Mutating a minibinder against flagellar FliJ

The target was the flagellar FliJ protein from an unclassified Ruminococcus.

Target sequence: MKKFEFSLGRIRDYKNSILDKEKSVLAGLRMEQNNIEARIKELDNYEAELNAEMREKIRVGLSVGEIKMYEFKKNNIRDEKIALNHRLEFLAASIELQQKRMEKLKQETSSYDKLEEKQRAEYNAELLKEQEQVISEFISQKLIREKTN

Starting binder sequence: MEEERALWRMAARALKKLLATLRVFRKRRKAARLDGREDESGGAEEAERAAQRFVNRDFRYLARALGKEGKKELRRMLREGRDPEEEVREERRR

All structures and outcomes described here were predicted by computer, and none was measured in an experiment.

The first round changed binder phenylalanine 25 to leucine and tyrosine 61 to phenylalanine. Phe25, on the first helix, had rested on target Asp79 and Ala83. Tyr61, on the second, had lain against target Val25, Leu29, Phe90 and Ser94, hydrogen bonding to Gln98 and the Ser94 backbone. The predicted effect on binding was strongly negative, so the starting design remained the parent sequence. Leu25 only grazed Asp79, while Phe61 lost Val25 and, lacking a hydroxyl, the hydrogen bonds. Either mutation could have been responsible.

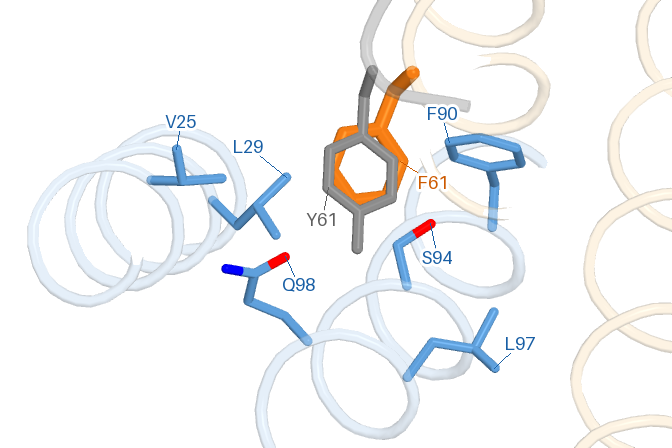
Tyrosine 61 to phenylalanine, with the old side chain in gray, the new one in orange and target residues, including Ser94 and Gln98, in blue. Dashes in these pictures mark polar contacts in a single prediction; the discussion ignores those that don't recur across predictions.

Round two changed lysine 17 to leucine on the binder's first helix. Lys17 had touched target His86 and formed a salt bridge with Glu89. This yielded a binder predicted to grip far less firmly than the parent sequence. Leu17 still met His86 but could not pair with Glu89, suggesting that the charge mattered.

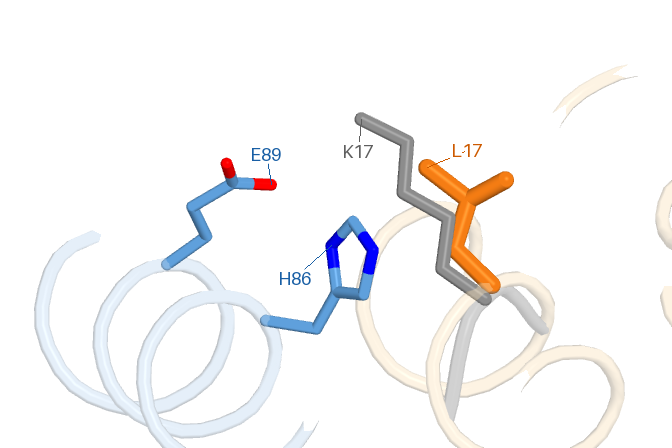
Lysine 17 to leucine, beside target His86 and Glu89.

Round three changed binder leucine 18 to tyrosine and leucine 62 to tryptophan. The leucines had contacted target Ala83 and Phe90, respectively. In the prediction, this binder fell far short of the parent sequence. It could not be placed reliably on the target, so crowding by the larger rings was only a guess.

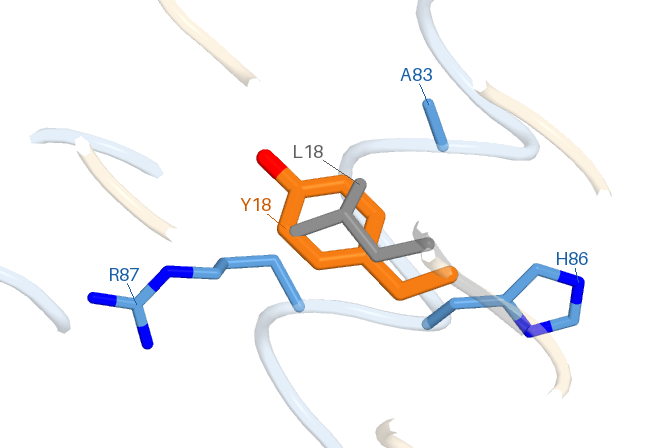
Leucine 18 to tyrosine, near target Ala83, His86 and Arg87.

Round four changed glutamate 3 to arginine and alanine 14 to valine on the first helix. Glu3 had paired with target Lys100, and Ala14 had sat against target Glu89 and Phe90. Honestly, the modelled mutant looked like a large step backward. No dependable structure emerged, though repulsion from Lys100 or a poor fit for the branched valine was plausible.

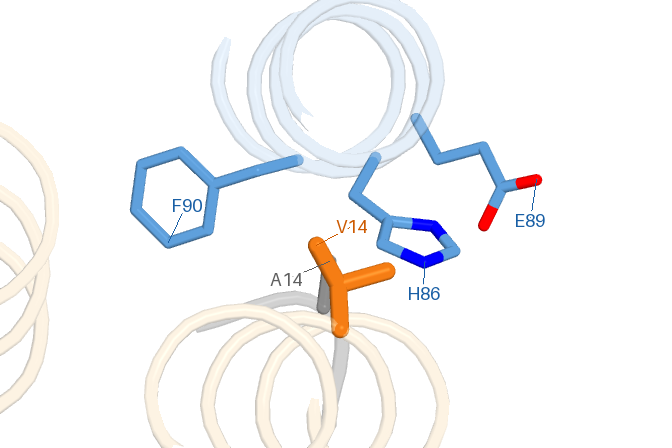
Alanine 14 to valine, near target His86, Glu89 and Phe90.

Round five changed binder leucine 15 to phenylalanine, serine 41 to glutamate and phenylalanine 54 to alanine. Leu15 had brushed target Phe90, Ser41 in the loop had no lasting partner, and Phe54 had covered target Ile36, Leu84 and Arg87. The prediction marked the set as affinity-reducing. Ala54 reached only Arg87, and neither Phe15 nor Glu41 settled on the target. Lost hydrophobic contact at position 54 was a likely contributor, but was not tested alone.

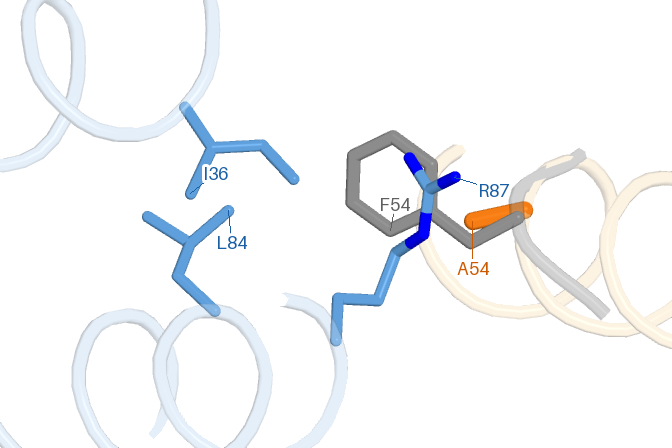
Phenylalanine 54 to alanine, with target Ile36, Leu84 and Arg87.

Round six changed binder alanine 11 to tyrosine and arginine 37 to isoleucine. Ala11 had lain against target Phe90, and Arg37 had reached from the loop to target Phe72. Together the mutations greatly weakened predicted binding. The complex was too uncertain to read, although tyrosine may have needed more room than the alanine site offered.

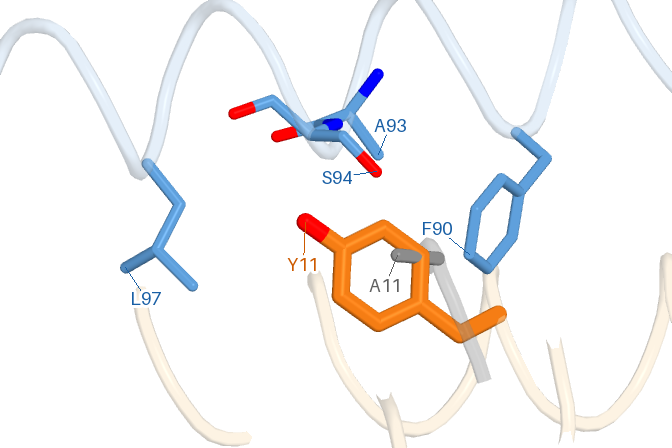
Alanine 11 to tyrosine, among target Phe90, Ala93, Ser94 and Leu97.

Round seven changed binder leucine 15 to methionine and phenylalanine 54 to isoleucine, revisiting the light touch on target Phe90 and the patch of Ile36, Leu84 and Arg87. The computed effect was strongly negative, and the starting design was still the parent sequence. There were no trustworthy contacts to explain this, but keeping both positions hydrophobic was evidently not enough.

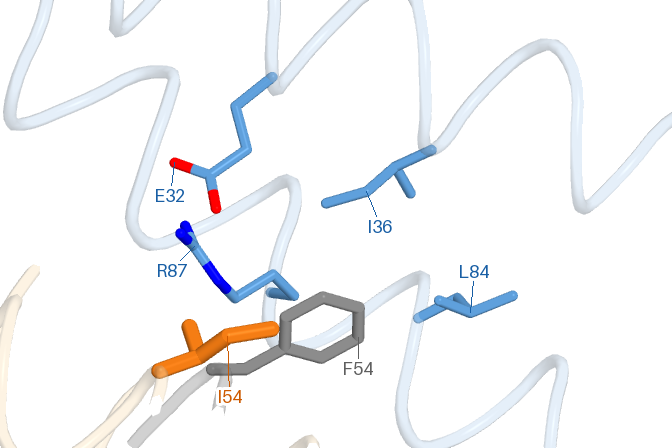
Phenylalanine 54 to isoleucine, with target Glu32, Ile36, Leu84 and Arg87.

Round eight changed glutamate 40 to threonine in the binder's loop and glycine 43 to glutamate in its second helix. Neither old residue had a stable target contact. The pair yielded a binder expected to grip more firmly, and it became the parent sequence. Thr40 found no steady partner, Glu43 skimmed target Tyr46, and the distant binder Glu4 gained a salt bridge with target Lys104. The local contacts explained little; replacing a flexible glycine may have steadied the helix.

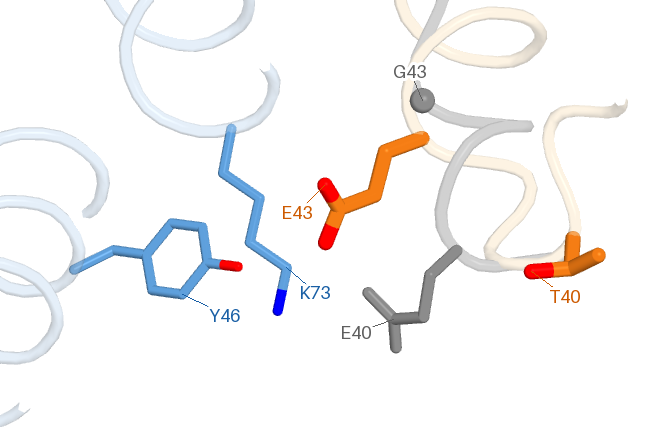
Glycine 43 to glutamate and glutamate 40 to threonine, with target Tyr46 and Lys73.

Round nine changed arginine 57 to lysine on the second helix. Arg57 had leaned on target Glu32 in a salt bridge, close to the target's positive Arg87. The mutant was predicted to outbind the parent sequence and replaced it. Lys57 kept the bridge without the close approach to Arg87, and binder Asp39 settled against target Phe72. Reduced repulsion was a tentative explanation, since the two positive side chains remained neighbours.

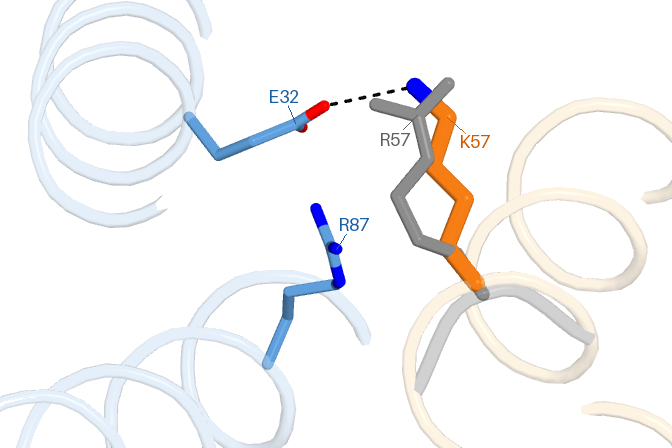
Arginine 57 to lysine, beside target Glu32 and Arg87.

Round ten changed binder alanine 65 to glutamine, where the alanine had only just reached target Arg101. Frankly, the prediction looked like a wash, and the mutation was not kept. Gln65 met target Leu97 and hydrogen bonded to Arg101. The cost of ordering a flexible polar side chain and stripping away its water may have cancelled those gains.

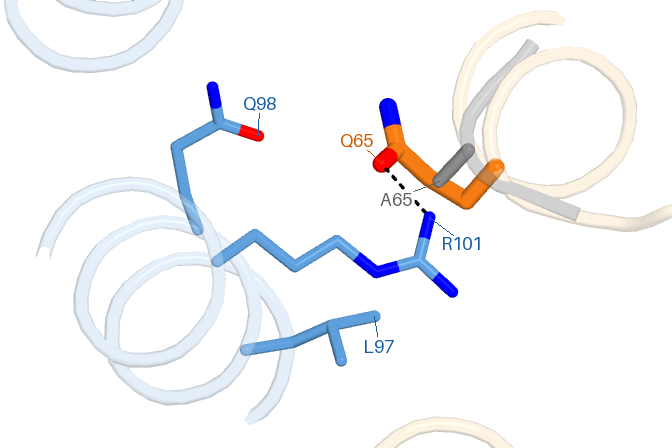
Alanine 65 to glutamine, with target Leu97, Gln98 and Arg101.

Round eleven changed binder glutamate 4 to aspartate and tyrosine 61 to asparagine. Glu4 had rested on target Leu97, while Tyr61 had spanned target Val25, Leu29, Phe90, Ser94 and Gln98. The pair was computed to be strongly affinity-reducing. Asp4 traded Leu97 for a salt bridge with target Lys104, and Asn61 held no lasting contact. As in round one, losing the tyrosine probably hurt, but another mutation accompanied it.

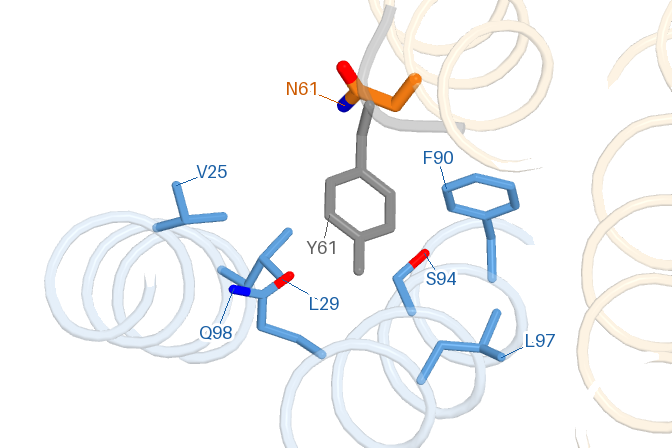
Tyrosine 61 to asparagine, with target Val25, Leu29, Phe90, Ser94 and Gln98.

Round twelve changed binder methionine 10 to lysine, alanine 14 to proline and aspartate 58 to glutamate. On the target, Met10 had grazed Ala93, Ala14 had met Glu89 and Phe90, and Asp58 had touched Phe90 and formed a salt bridge with Arg87. The combination sharply weakened predicted binding. No reliable arrangement was found. Proline tends to disrupt helices, making it a suspect, though the other mutations were not cleared.

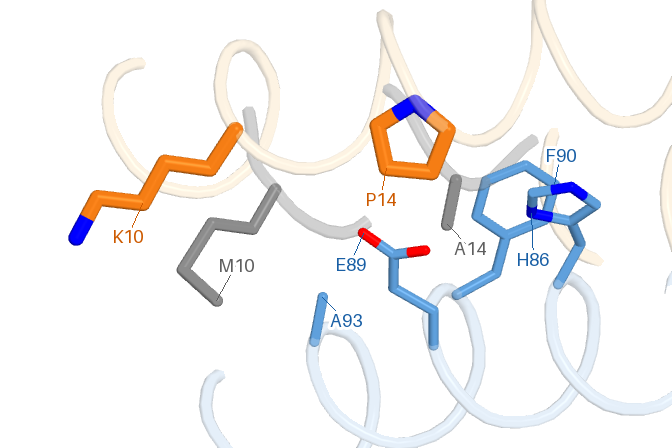
Alanine 14 to proline and methionine 10 to lysine, near target His86, Glu89, Phe90 and Ala93.

Round thirteen changed leucine 7 to glutamine and leucine 15 to asparagine on the first helix. Leu7 had lain along target Glu96 and Leu97, and Leu15 by now rested on target Phe90. The modelled effect on binding was strongly negative. The binder's placement was uncertain, but polar amides would presumably cover Leu97 and Phe90 less well than leucines.

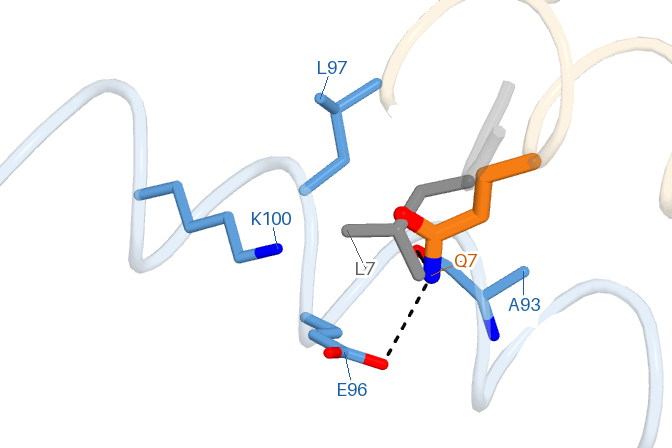
Leucine 7 to glutamine, among target Ala93, Glu96, Leu97 and Lys100.

Round fourteen changed binder leucine 62 to tyrosine, at a second-helix contact with target Phe90. The resulting binder was predicted to hold far less firmly than the parent sequence. Tyr62 still touched Phe90, so the contacts did not explain the drop. The site may have suited leucine's shape better than a larger ring with a polar tip.

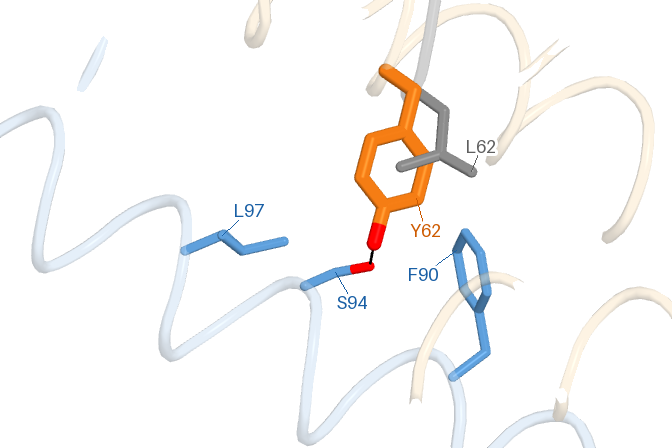
Leucine 62 to tyrosine, beside target Phe90, Ser94 and Leu97.

Round fifteen changed binder phenylalanine 25 to tryptophan, aspartate 58 to leucine and leucine 62 to isoleucine. Phe25 had contacted target Asp79 and Ala83, the other two had flanked target Phe90, and Asp58 had paired with target Arg87. This binder was predicted to underperform the parent sequence by a wide margin. Trp25 added target Glu80, and Leu58 and Ile62 both met Phe90, but the Arg87 salt bridge vanished. That loss may have outweighed the added contact, although the new shapes at 25 and 62 could also have hurt.

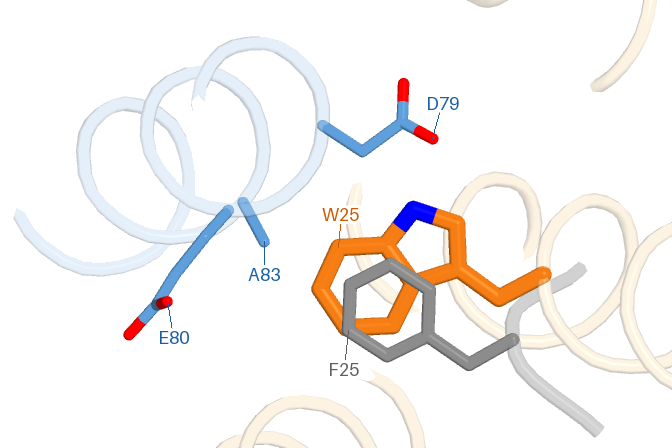
Phenylalanine 25 to tryptophan, with target Asp79, Glu80 and Ala83.

Round sixteen changed binder aspartate 39 to serine, alanine 50 to leucine and alanine 65 to valine. Asp39 had rested on target Phe72, Ala50 had no steady partner, and Ala65 had brushed target Arg101. The modelled mutant looked like an improvement and became the parent sequence. Leu50 reached target Glu80 and Leu84, Val65 sat against Arg101, and Ser39 only skimmed Phe72. Binder Leu18 and Thr21 also engaged target His86. Filling spare room along the second helix probably helped, though no mutation could be credited alone.

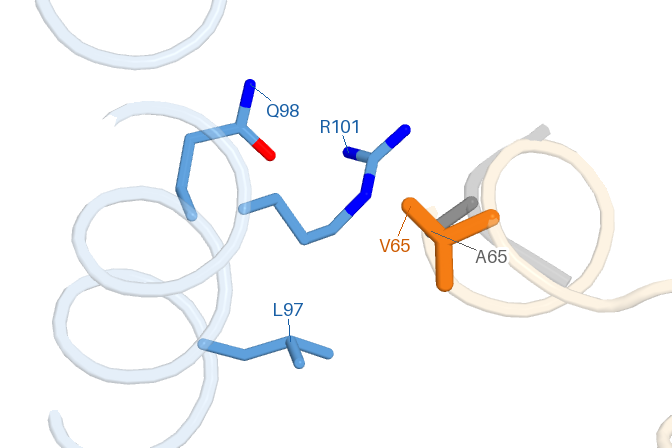
Alanine 65 to valine, with target Leu97, Gln98 and Arg101.

Round seventeen changed methionine 1 to glutamate at the binder's tip, which had no stable hold on the target. The mutation was predicted to be about affinity-neutral and was not kept. Glu1 found no lasting partner either, probably because it lay outside the interface.

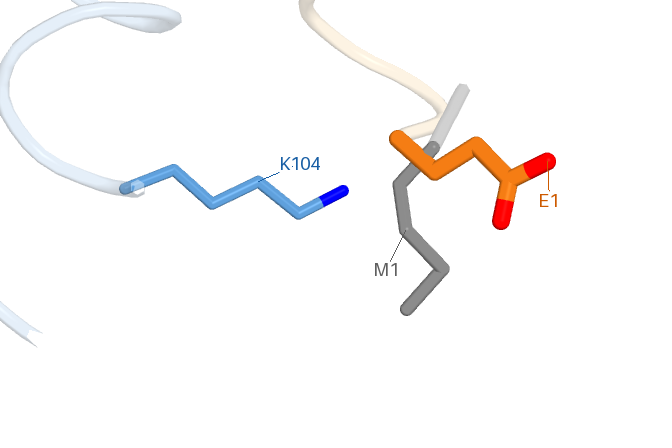
Methionine 1 to glutamate, with target Lys104.

The best design came from round sixteen and was predicted to bind far better than the start. It carried Thr40 and Glu43 from round eight, Lys57 from round nine, and Ser39, Leu50 and Val65.

Final binder sequence: MEEERALWRMAARALKKLLATLRVFRKRRKAARLDGRESTSGEAEEAERLAQRFVNKDFRYLARVLGKEGKKELRRMLREGRDPEEEVREERRR

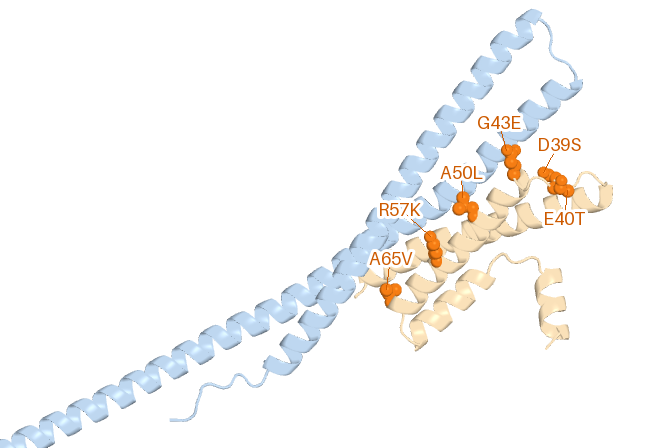
The final complex, with the target in pale blue, the binder in pale orange and side chains that differ from the start as orange spheres.

Overall, the predictions favored a binder that surrounded target Phe90 with small alanines at 11 and 14, leucines at 15 and 62, and a tyrosine at 61 offering both a ring and hydrogen bonds. Binder Leu7, Leu18, Phe25 and Phe54 extended this nonpolar surface. Around it, the favored designs matched charges: binder Lys17 with target Glu89, Asp58 with target Arg87, Lys57 with target Glu32, and Glu3 with target Lys100. Single mutations supported the choices at 17, 57 and 62; the rest were inferred from combined mutations and contacts.

The predictions also favored, as parts of combinations, moderately larger hydrophobic residues at 50 and 65 and a helix-friendly residue at 43, all places where contact had been faint or absent. They disfavored designs that put bulky rings in place of alanines or leucines at the interface, trimmed the aromatic residues, made contacting leucines polar, broke salt bridges or placed proline within a helix.